The target is a chalcone isomerase domain-containing protein from Comamonadaceae, possibly just one domain of it. The site combines an aromatic strand-and-loop patch with a charged helix and nearby loops.

Target sequence: MPMDHSLQTIRALRLHPRGLQVLGCALLLGALASEVQAQSTTVTSPNAAFSRPEVTGLGGVVPTAPVRLRVWGFEVYDARLWTPVGFRHSTYTQFPFALELQYLRKLEGTAIASRSIDEMRRVGSFSDAQAQSWLTAMRELFPDVRQGERITGLNLPGVGAEFWFNGQRVGVVKDPAFARLFFGIWLDERTSEPKMRAQLLQGLQP

Starting nanobody (VHH): QVQLVESGGGLVQAGGSLRLSCAASGSVFSANVMGWYRQAPGKQRELVAAIFGGSDTKYADSVKGRFTLSRDNAKNTVYLQMNSLKPEDTAVYYCNVKKGDNYWGQGTQVTVSS

A model of the two together, with the target as the first chain:
């Protein structure tokens, strides 16, 4: 999943055979200057057109480099954090942030939900009643995913976890205990994937 | 906890077929990898085939085209269809699931006579 989307913002300078009238009225210099300004304000490593409507409500969050989950050589998803200035990963529950999973393989939403409960039990204790309530909520929110599709979770401090699918909001689990344990799957030291955690947190403050 | 029970092993002539089954008790989901390893006498245990989801499979080069792994998620069961068996396929076959930790079955013997 490359970060570098081709930024072909200048191809519009080519003229149609009938565009001679348009060229005579067009201010080509102004158009080029606008594209240069947009390019300079949106330079992230590979892609100035990189857009995620699901994180715009969080304010000034910025993306980390994606990290690929592999299990026995199966490439499952690329994970990426979107974090605010001053983010501290040791107290992640206190910050608005997003975790974006872009899937590389088909998975059933019910399987994602069930595995999430299992992984949350590594992070901390919760009752069977909480497990059942949270499993039910996730089964209602998590769609089946195909290659290239994304599910993004937003941590909303003091509220819970909000979920988005391919840039469309699907709902919220209004429970801060859920959010702590759910995002702890990737961010807590007790994660089943400590190498992935280390890579996700690279460059972030403890 | 996950308990794995293999079945379907036995003695077969070269060129023959066997079908191994592995039933999992406990919580196993399509988001967990299941598969088969084998260990021949005097050799290290090696991956034979693995399945993720409903149909994503990987095979050792030595078995590609001859072995087919399938999974019934409703029954938490994987099946290894072994065709065109060769004497070098003789081994104890172990079922495995990766669920954070690895869980192993007891093994089932496959013996291919020449």
């Amino acid at each position: 999943m490359p970060m570098d989307h081709s930024l072909q913002t200048i191809r519009a300078l080519r003229l149609h055979p009938r565009g001679l009238q348009v060229l005579g009225c067009a201010l080509l210099l102004g158009a080029l200057a606008s594209e240069v300004q947009a390019q300079s304000t949106t330079v992230t490593s590979p892609n100035a057109a990189f857009s995620r409507p699901e994180v715009t409500g969080l304010g000034g969050v910025v993306p980390t480099a994606p990290v690929r989950l592999r299990v026995w050589g199966f490439e499952v998803y690329d994970a990426r954090l979107w974090t605010p200035v001053g983010f501290r990963h040791s107290t992640y529950t206190q910050f608005p942030f997003a975790l974006e999973l872009q899937y590389l393989r088909k998975l059933e939403g019910t399987a994602i939900a069930s595995r999430s409960i299992d992984e949350m039990r590594r992070v901390g204790s919760f009752s069977d009643a909480q497990a059942q309530s949270w499993l039910t909520a996730m089964r209602e929110l998590f769609p089946d995913v195909r290659q290239g599709e994304r599910i993004t979770g937003l941590n909303l401090p003091g509220v819970g976890a909000e979920f988005w699918f391919n840039g469309q909001r699907v709902g919220v689990v209004k429970d801060p205990a859920f959010a702590r344990l759910f995002f702890g799957i990737w961010l807590d030291e007790r994660t089943s994937e400590p190498k992935m955690r280390a890579q996700l947190l690279q460059g972030l403050q403890p | 906890q996950v308990q794995l029970v293999e079945s379907g092993g036995g003695l077969v002539q070269a060129g023959g077929s066997l079908r191994l089954s592995c039933a999992a008790s406990g919580s196993v989901f399509s988001a967990n990898v299941m598969g088969w390893y084998r260990q021949a006498p005097g050799k290290q245990r090696e991956l034979v085939a693995a399945i993720f989801g409903g149909s994503d499979t990987k095979y050792a080069d030595s078995v590609k085209g001859r072995f087919t792994l399938s999974r019934d998620n409703a029954k938490n069961t994987v099946y290894l269809q072994m065709n065109s068996l060769k004497p070098e396929d003789t081994a104890v076959y172990y079922c495995n699931v990766k669920k954070g930790d690895n869980y192993w079955g007891q093994g089932t013997q496959v013996t291919v006579s020449s």

Numbering runs sequentially along each chain, without an antibody scheme. All structures and binding outcomes here are predictions from modelled interfaces, not measurements.

Initially, the binder's CDR1 lies against the target helix around Arg115, CDR2 covers target Phe74 and Arg105, and CDR3 reaches target Trp72 and Asp118. Each candidate modifies the incumbent, meaning the best design so far, and is compared with it.

The first candidate makes p.Phe29Asn and p.Val33Ser in CDR1, and predicted binding is greatly reduced. Binder Phe29 rested on target Ser114, and binder Val33 on target Val71, Trp72 and Phe74. No reliable pose emerges, plausibly because small polar groups cover these surfaces poorly.

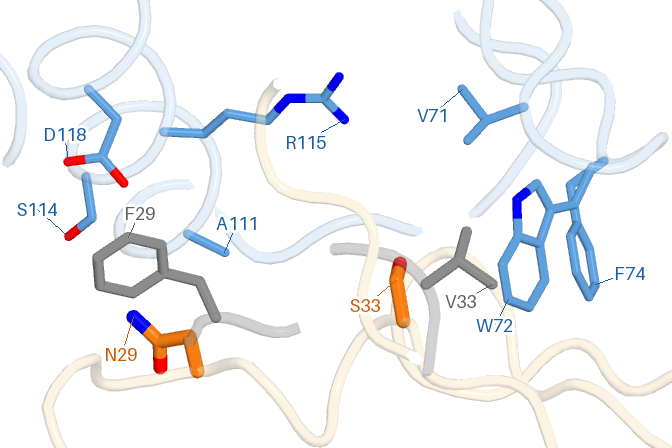
p.Phe29Asn and p.Val33Ser overlaid on the earlier pose near target Trp72 and Ser114, with old side chains gray, new ones orange and target residues blue. The close-ups each come from a single predicted structure, whose polar contacts are dashed; the text follows the consensus of the predictions, so the two can differ.

With p.Ala31Ser in CDR1 and p.Phe52Asp in CDR2, predicted affinity falls steeply. Binder Ala31 sat against target Ala111 and Arg115, while binder Phe52 covered target Phe74, Val76, Arg105 and Leu107. The model cannot settle on a placement. A carboxylate in that largely greasy spot is the likelier problem.

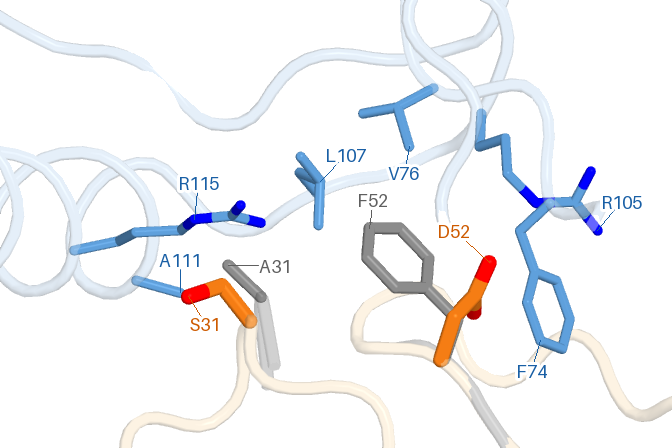
p.Ala31Ser and p.Phe52Asp overlaid on the earlier pose near target Phe74 and Arg115.

Next come p.Gly54Glu and p.Lys58Asn in CDR2 with p.Lys98Tyr in CDR3, and the modelled interface deteriorates. In a shifted pose, binder Tyr98 keeps the lysine's contact with target Trp72, adds Val71 and hydrogen-bonds to Glu193. Binder Asn58 stays on target Phe74 and bonds to the Gly73 backbone. However, binder Glu54 puts negative charge near target Glu108, where glycine had no stable contact, a possible cost.

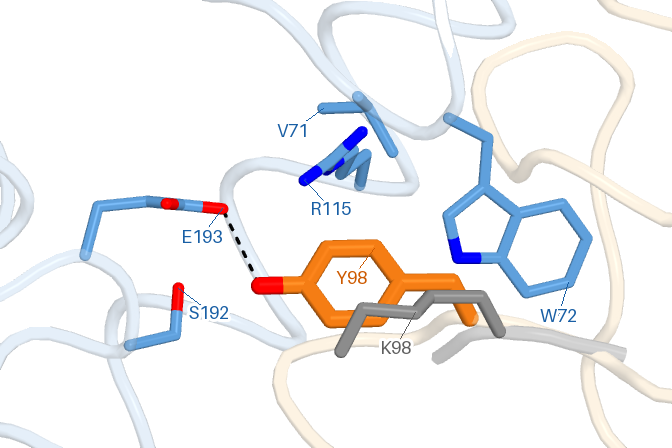
p.Lys98Tyr with target Val71, Trp72 and Glu193.

Predicted binding is reduced by p.Phe29Leu with p.Phe52Leu. Binder Leu29 reaches target Arg115 as well as Ser114, but binder Leu52 loses target Val76. New CDR3 contacts, including a salt bridge to target Glu193, do not compensate. Leucine may cover the patch less fully than a ring.

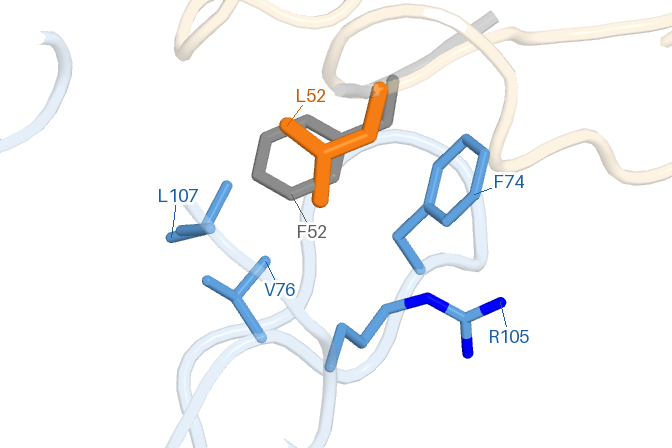
p.Phe52Leu with target Phe74, Val76 and Leu107.

Combining p.Asp56Lys in CDR2 with p.Gly100Phe in CDR3 makes predicted affinity fall sharply. Binder Asp56 formed a salt bridge with target Arg105, which lysine would probably repel, and binder Gly100 only grazed target Arg122. With no dependable pose, either charge reversal or added bulk could be responsible.

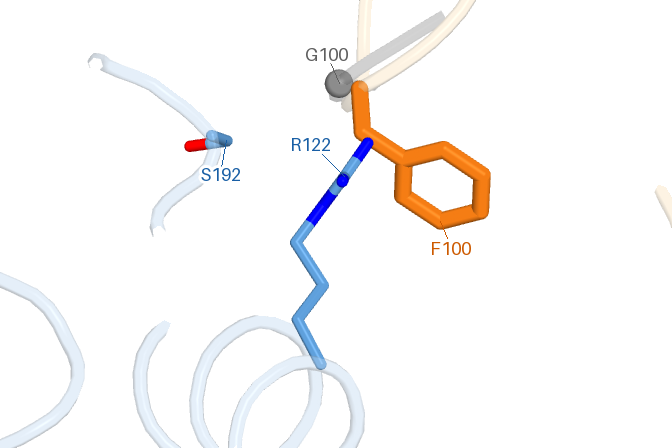
p.Gly100Phe overlaid on the earlier pose near target Arg122 and Ser192.

The modelled interface improves with p.Asn32Tyr, p.Gly54Glu and p.Lys98Tyr. In CDR1, binder Asn32 hardly reached target Arg115; tyrosine lies against it and hydrogen-bonds to target Asp118 and Glu119 as the pose shifts. Binder Tyr98 and Glu54 repeat their earlier contacts, including the like-charge pairing. Those two changes also appeared in a losing candidate, so Tyr32 is the likely difference, although that candidate altered position 58 too. All three changes enter the incumbent.

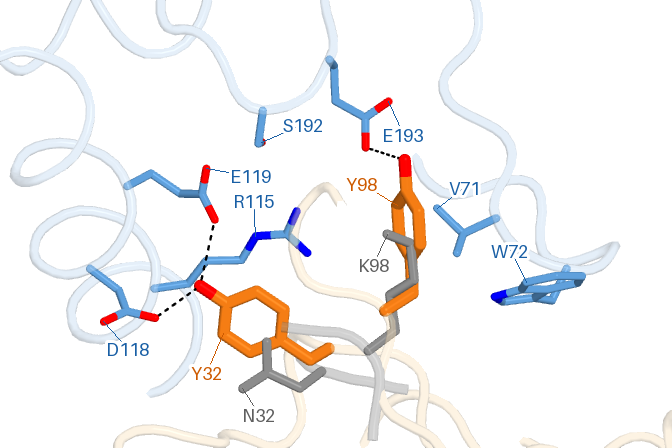
p.Asn32Tyr and p.Lys98Tyr with target Trp72, Arg115, Asp118 and Glu193.

Adding p.Ala31Gly and p.Lys58Asn raises predicted affinity. Binder Lys58 sat near the equally positive target Arg105, whereas asparagine hydrogen-bonds to it and retains target Phe74. Binder Gly31 gives up alanine's packing and backbone bond to target Arg115, but the pose shifts and binder Tyr32 settles against target Asp118 and Glu119. Charge relief and extra room may both help, though Asn58 did not bring a gain in its earlier combination. Both changes are kept.

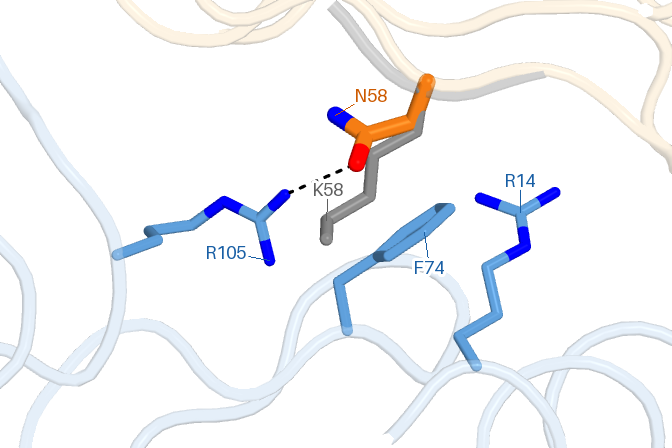
p.Lys58Asn near target Phe74 and Arg105, with the old binder overlaid on the new pose.

Under p.Gly31Phe and p.Phe52Leu, the modelled interface deteriorates badly. Binder Phe31 gains target Thr110, Ala111 and Ser114, while binder Leu52 trades target Arg105 for Leu107. The nanobody shifts and its Tyr32 no longer packs against target Glu119, suggesting that bulk at 31 may displace a useful neighbor.

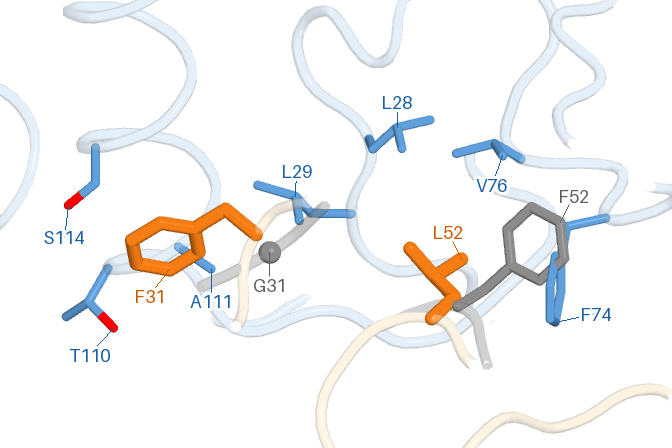
p.Gly31Phe and p.Phe52Leu near target Phe74 and Ala111, with the old binder overlaid on the new pose.

For p.Val33Ile with p.Val97Thr in CDR3, predicted binding is much reduced. Binder Ile33 adds target Phe74 to valine's Val71 and Trp72, and binder position 97 still only brushes target Trp72. The nanobody docks differently, but these contacts do not explain the loss.

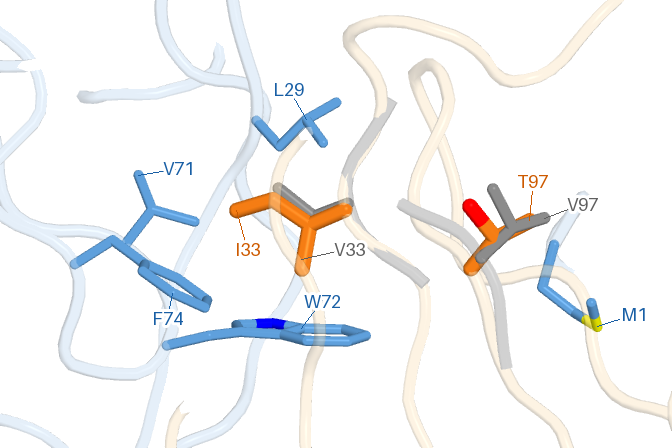
p.Val33Ile and p.Val97Thr near target Val71, Trp72 and Phe74, with the old binder overlaid on the new pose.

A large fall in predicted affinity follows p.Asn58Gln and p.Val97Tyr, and no trustworthy pose is found. Glutamine may be too long to reproduce binder Asn58's bond to target Arg105. Alternatively, since binder Val97 scarcely met target Trp72, tyrosine there may disturb the nanobody itself.

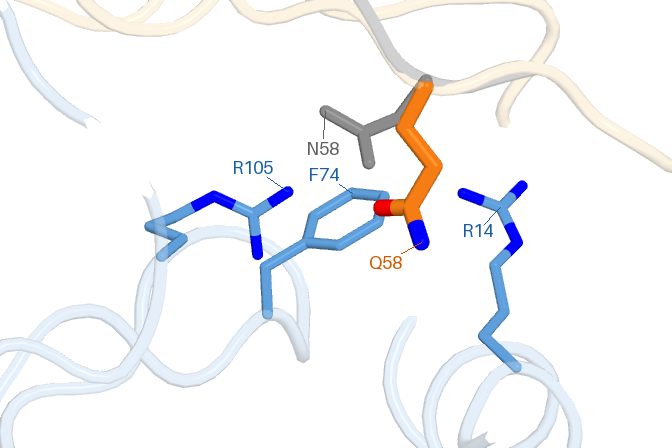
p.Asn58Gln overlaid on the earlier pose near target Phe74 and Arg105.

With p.Val33Pro in CDR1 and p.Asn102Asp in CDR3, predicted binding is improved. Binder Pro33 keeps valine's contacts with target Val71 and Trp72, and binder Asp102 keeps the hydrogen bond to Trp72. The pose shifts, bringing binder Phe52 onto target Val71. The contacts change little, but proline may stiffen the loop and aspartate may accept the bond more strongly. This becomes the incumbent.

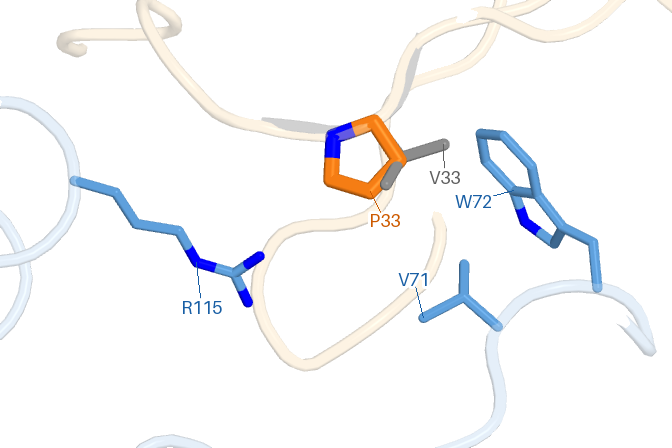
p.Val33Pro with target Val71, Trp72 and Arg115.

Reverting three positions through p.Asn58Lys, p.Tyr98Lys and p.Asp102Asn greatly reduces predicted binding. Binder Lys58 again faces target Arg105 with a like charge instead of a hydrogen bond, binder Lys98 loses target Glu193, and binder Asn102 nearly leaves target Trp72. Their individual costs cannot be separated.

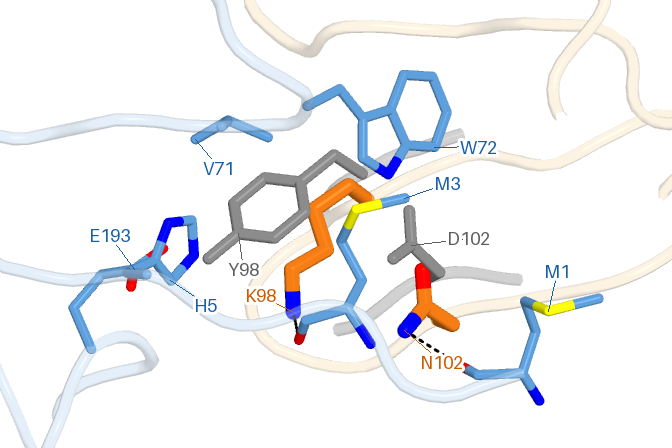
p.Tyr98Lys and p.Asp102Asn with target Val71, Trp72 and Glu193.

The modelled interface deteriorates severely with p.Gly31Pro, p.Phe52Leu and p.Gly100Ile. In a different pose, binder Pro31 meets target Ala111, and binder Ile100 loses glycine's faint contact with target Ser192 and Glu193. Binder Leu52 keeps target Phe74 and gains Leu107 but abandons Val71, Val76 and Arg105, again hinting that the ring matters.

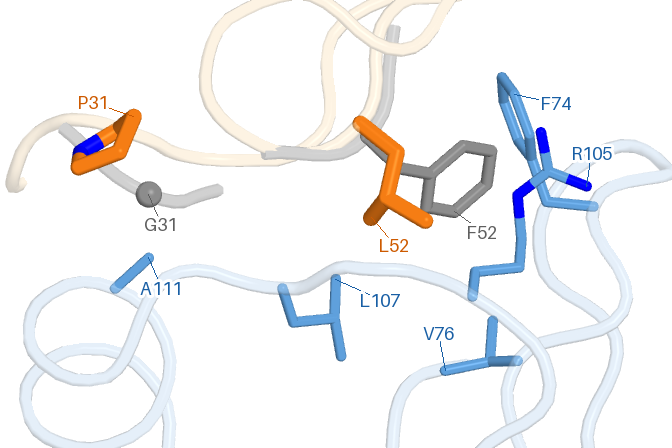
p.Gly31Pro and p.Phe52Leu near target Phe74, Val76 and Ala111, with the old binder overlaid on the new pose.

Taken together, p.Gly31Ala, p.Tyr98Lys and p.Asp102Glu cut predicted affinity heavily. Binder Ala31 regains its backbone bond to target Arg115, and binder Glu102 still bonds to target Trp72. Binder Lys98, however, loses target Glu193, and the docking differs. Losing that tyrosine is a plausible cause, shared with the triple reversion.

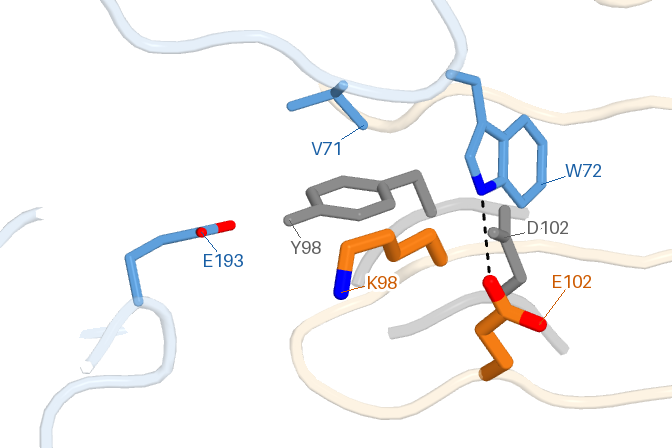
p.Tyr98Lys and p.Asp102Glu with target Val71, Trp72 and Glu193.

Predicted binding is far lower with p.Gly31Asp and p.Phe52Tyr. Both new residues hydrogen-bond to target Arg115, but binder Asp31 sits near negative target Glu108 and binder Tyr52 loses target Val71. The shifted pose also pulls binder Tyr32 off target Glu119. The new bonds apparently fail to repay those costs.

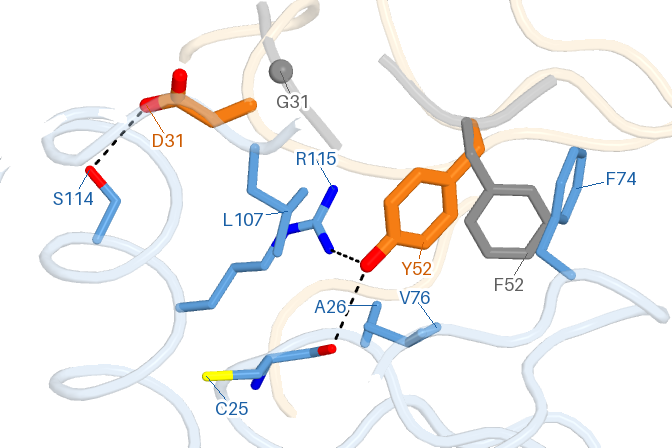
p.Gly31Asp and p.Phe52Tyr near target Phe74, Ser114 and Arg115, with the old binder overlaid on the new pose.

With p.Gly35Phe in CDR1 and p.Lys99Arg in CDR3, the modelled interface deteriorates markedly. Binder Arg99 preserves the salt bridge to target Asp118 and adds a backbone bond with Arg122. Binder Phe35 covers target Val71, Trp72 and Phe74, where glycine only skimmed Trp72, but the pose shifts and binder Pro33 and Ala50 lose their hold on that patch. The ring probably fills space the target needs.

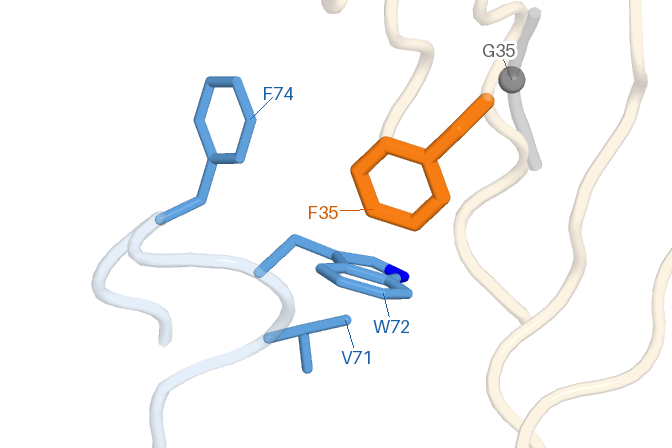
p.Gly35Phe with target Val71, Trp72 and Phe74.

The best design overall carries p.Ala31Gly, p.Asn32Tyr, p.Val33Pro, p.Gly54Glu, p.Lys58Asn, p.Lys98Tyr and p.Asn102Asp. Its predicted binding is greatly improved over the start, with a confidently modelled interface.

Its sequence: QVQLVESGGGLVQAGGSLRLSCAASGSVFSGYPMGWYRQAPGKQRELVAAIFGESDTNYADSVKGRFTLSRDNAKNTVYLQMNSLKPEDTAVYYCNVYKGDDYWGQGTQVTVSS

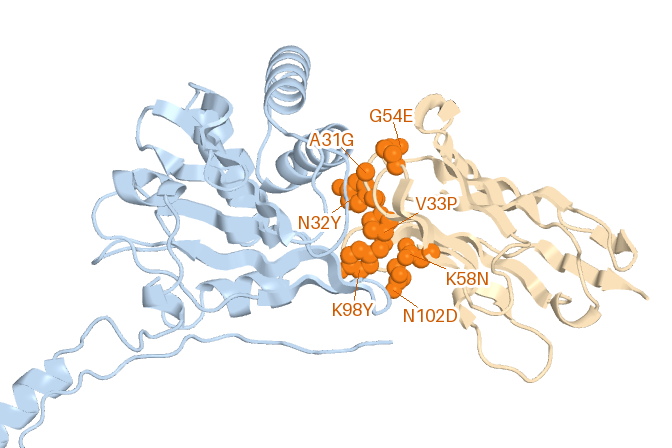
The final complex, with the target pale blue, the binder pale orange and side chains that differ from the start as orange spheres.

Since changes always came in groups, each preference is an inference. Against target Val71, Trp72 and Phe74, the predictions favor compact binder residues at 33 and 50, flanked by Phe52 and Tyr98, with Asp102 accepting a hydrogen bond from the tryptophan. Tyrosines suit the edges because they both pack and bond: binder Tyr98 reaches target Glu193, and binder Tyr32 spans target Arg115, Asp118 and Glu119. Target Arg105 is best met by acidic or neutral polar partners, here binder Asp56 and Asn58, and target Asp118 by a positive one, binder Lys99. Binder Glu54 and Ser55 bond with target Glu108, though no gain is established for Glu54 itself.

The predictions also favor keeping glycine at binder positions 31, 35 and 100, keeping Phe52, and avoiding positive charge near target Arg105. Be wary of extra contacts that come at the expense of those already holding the aromatic patch and the helix.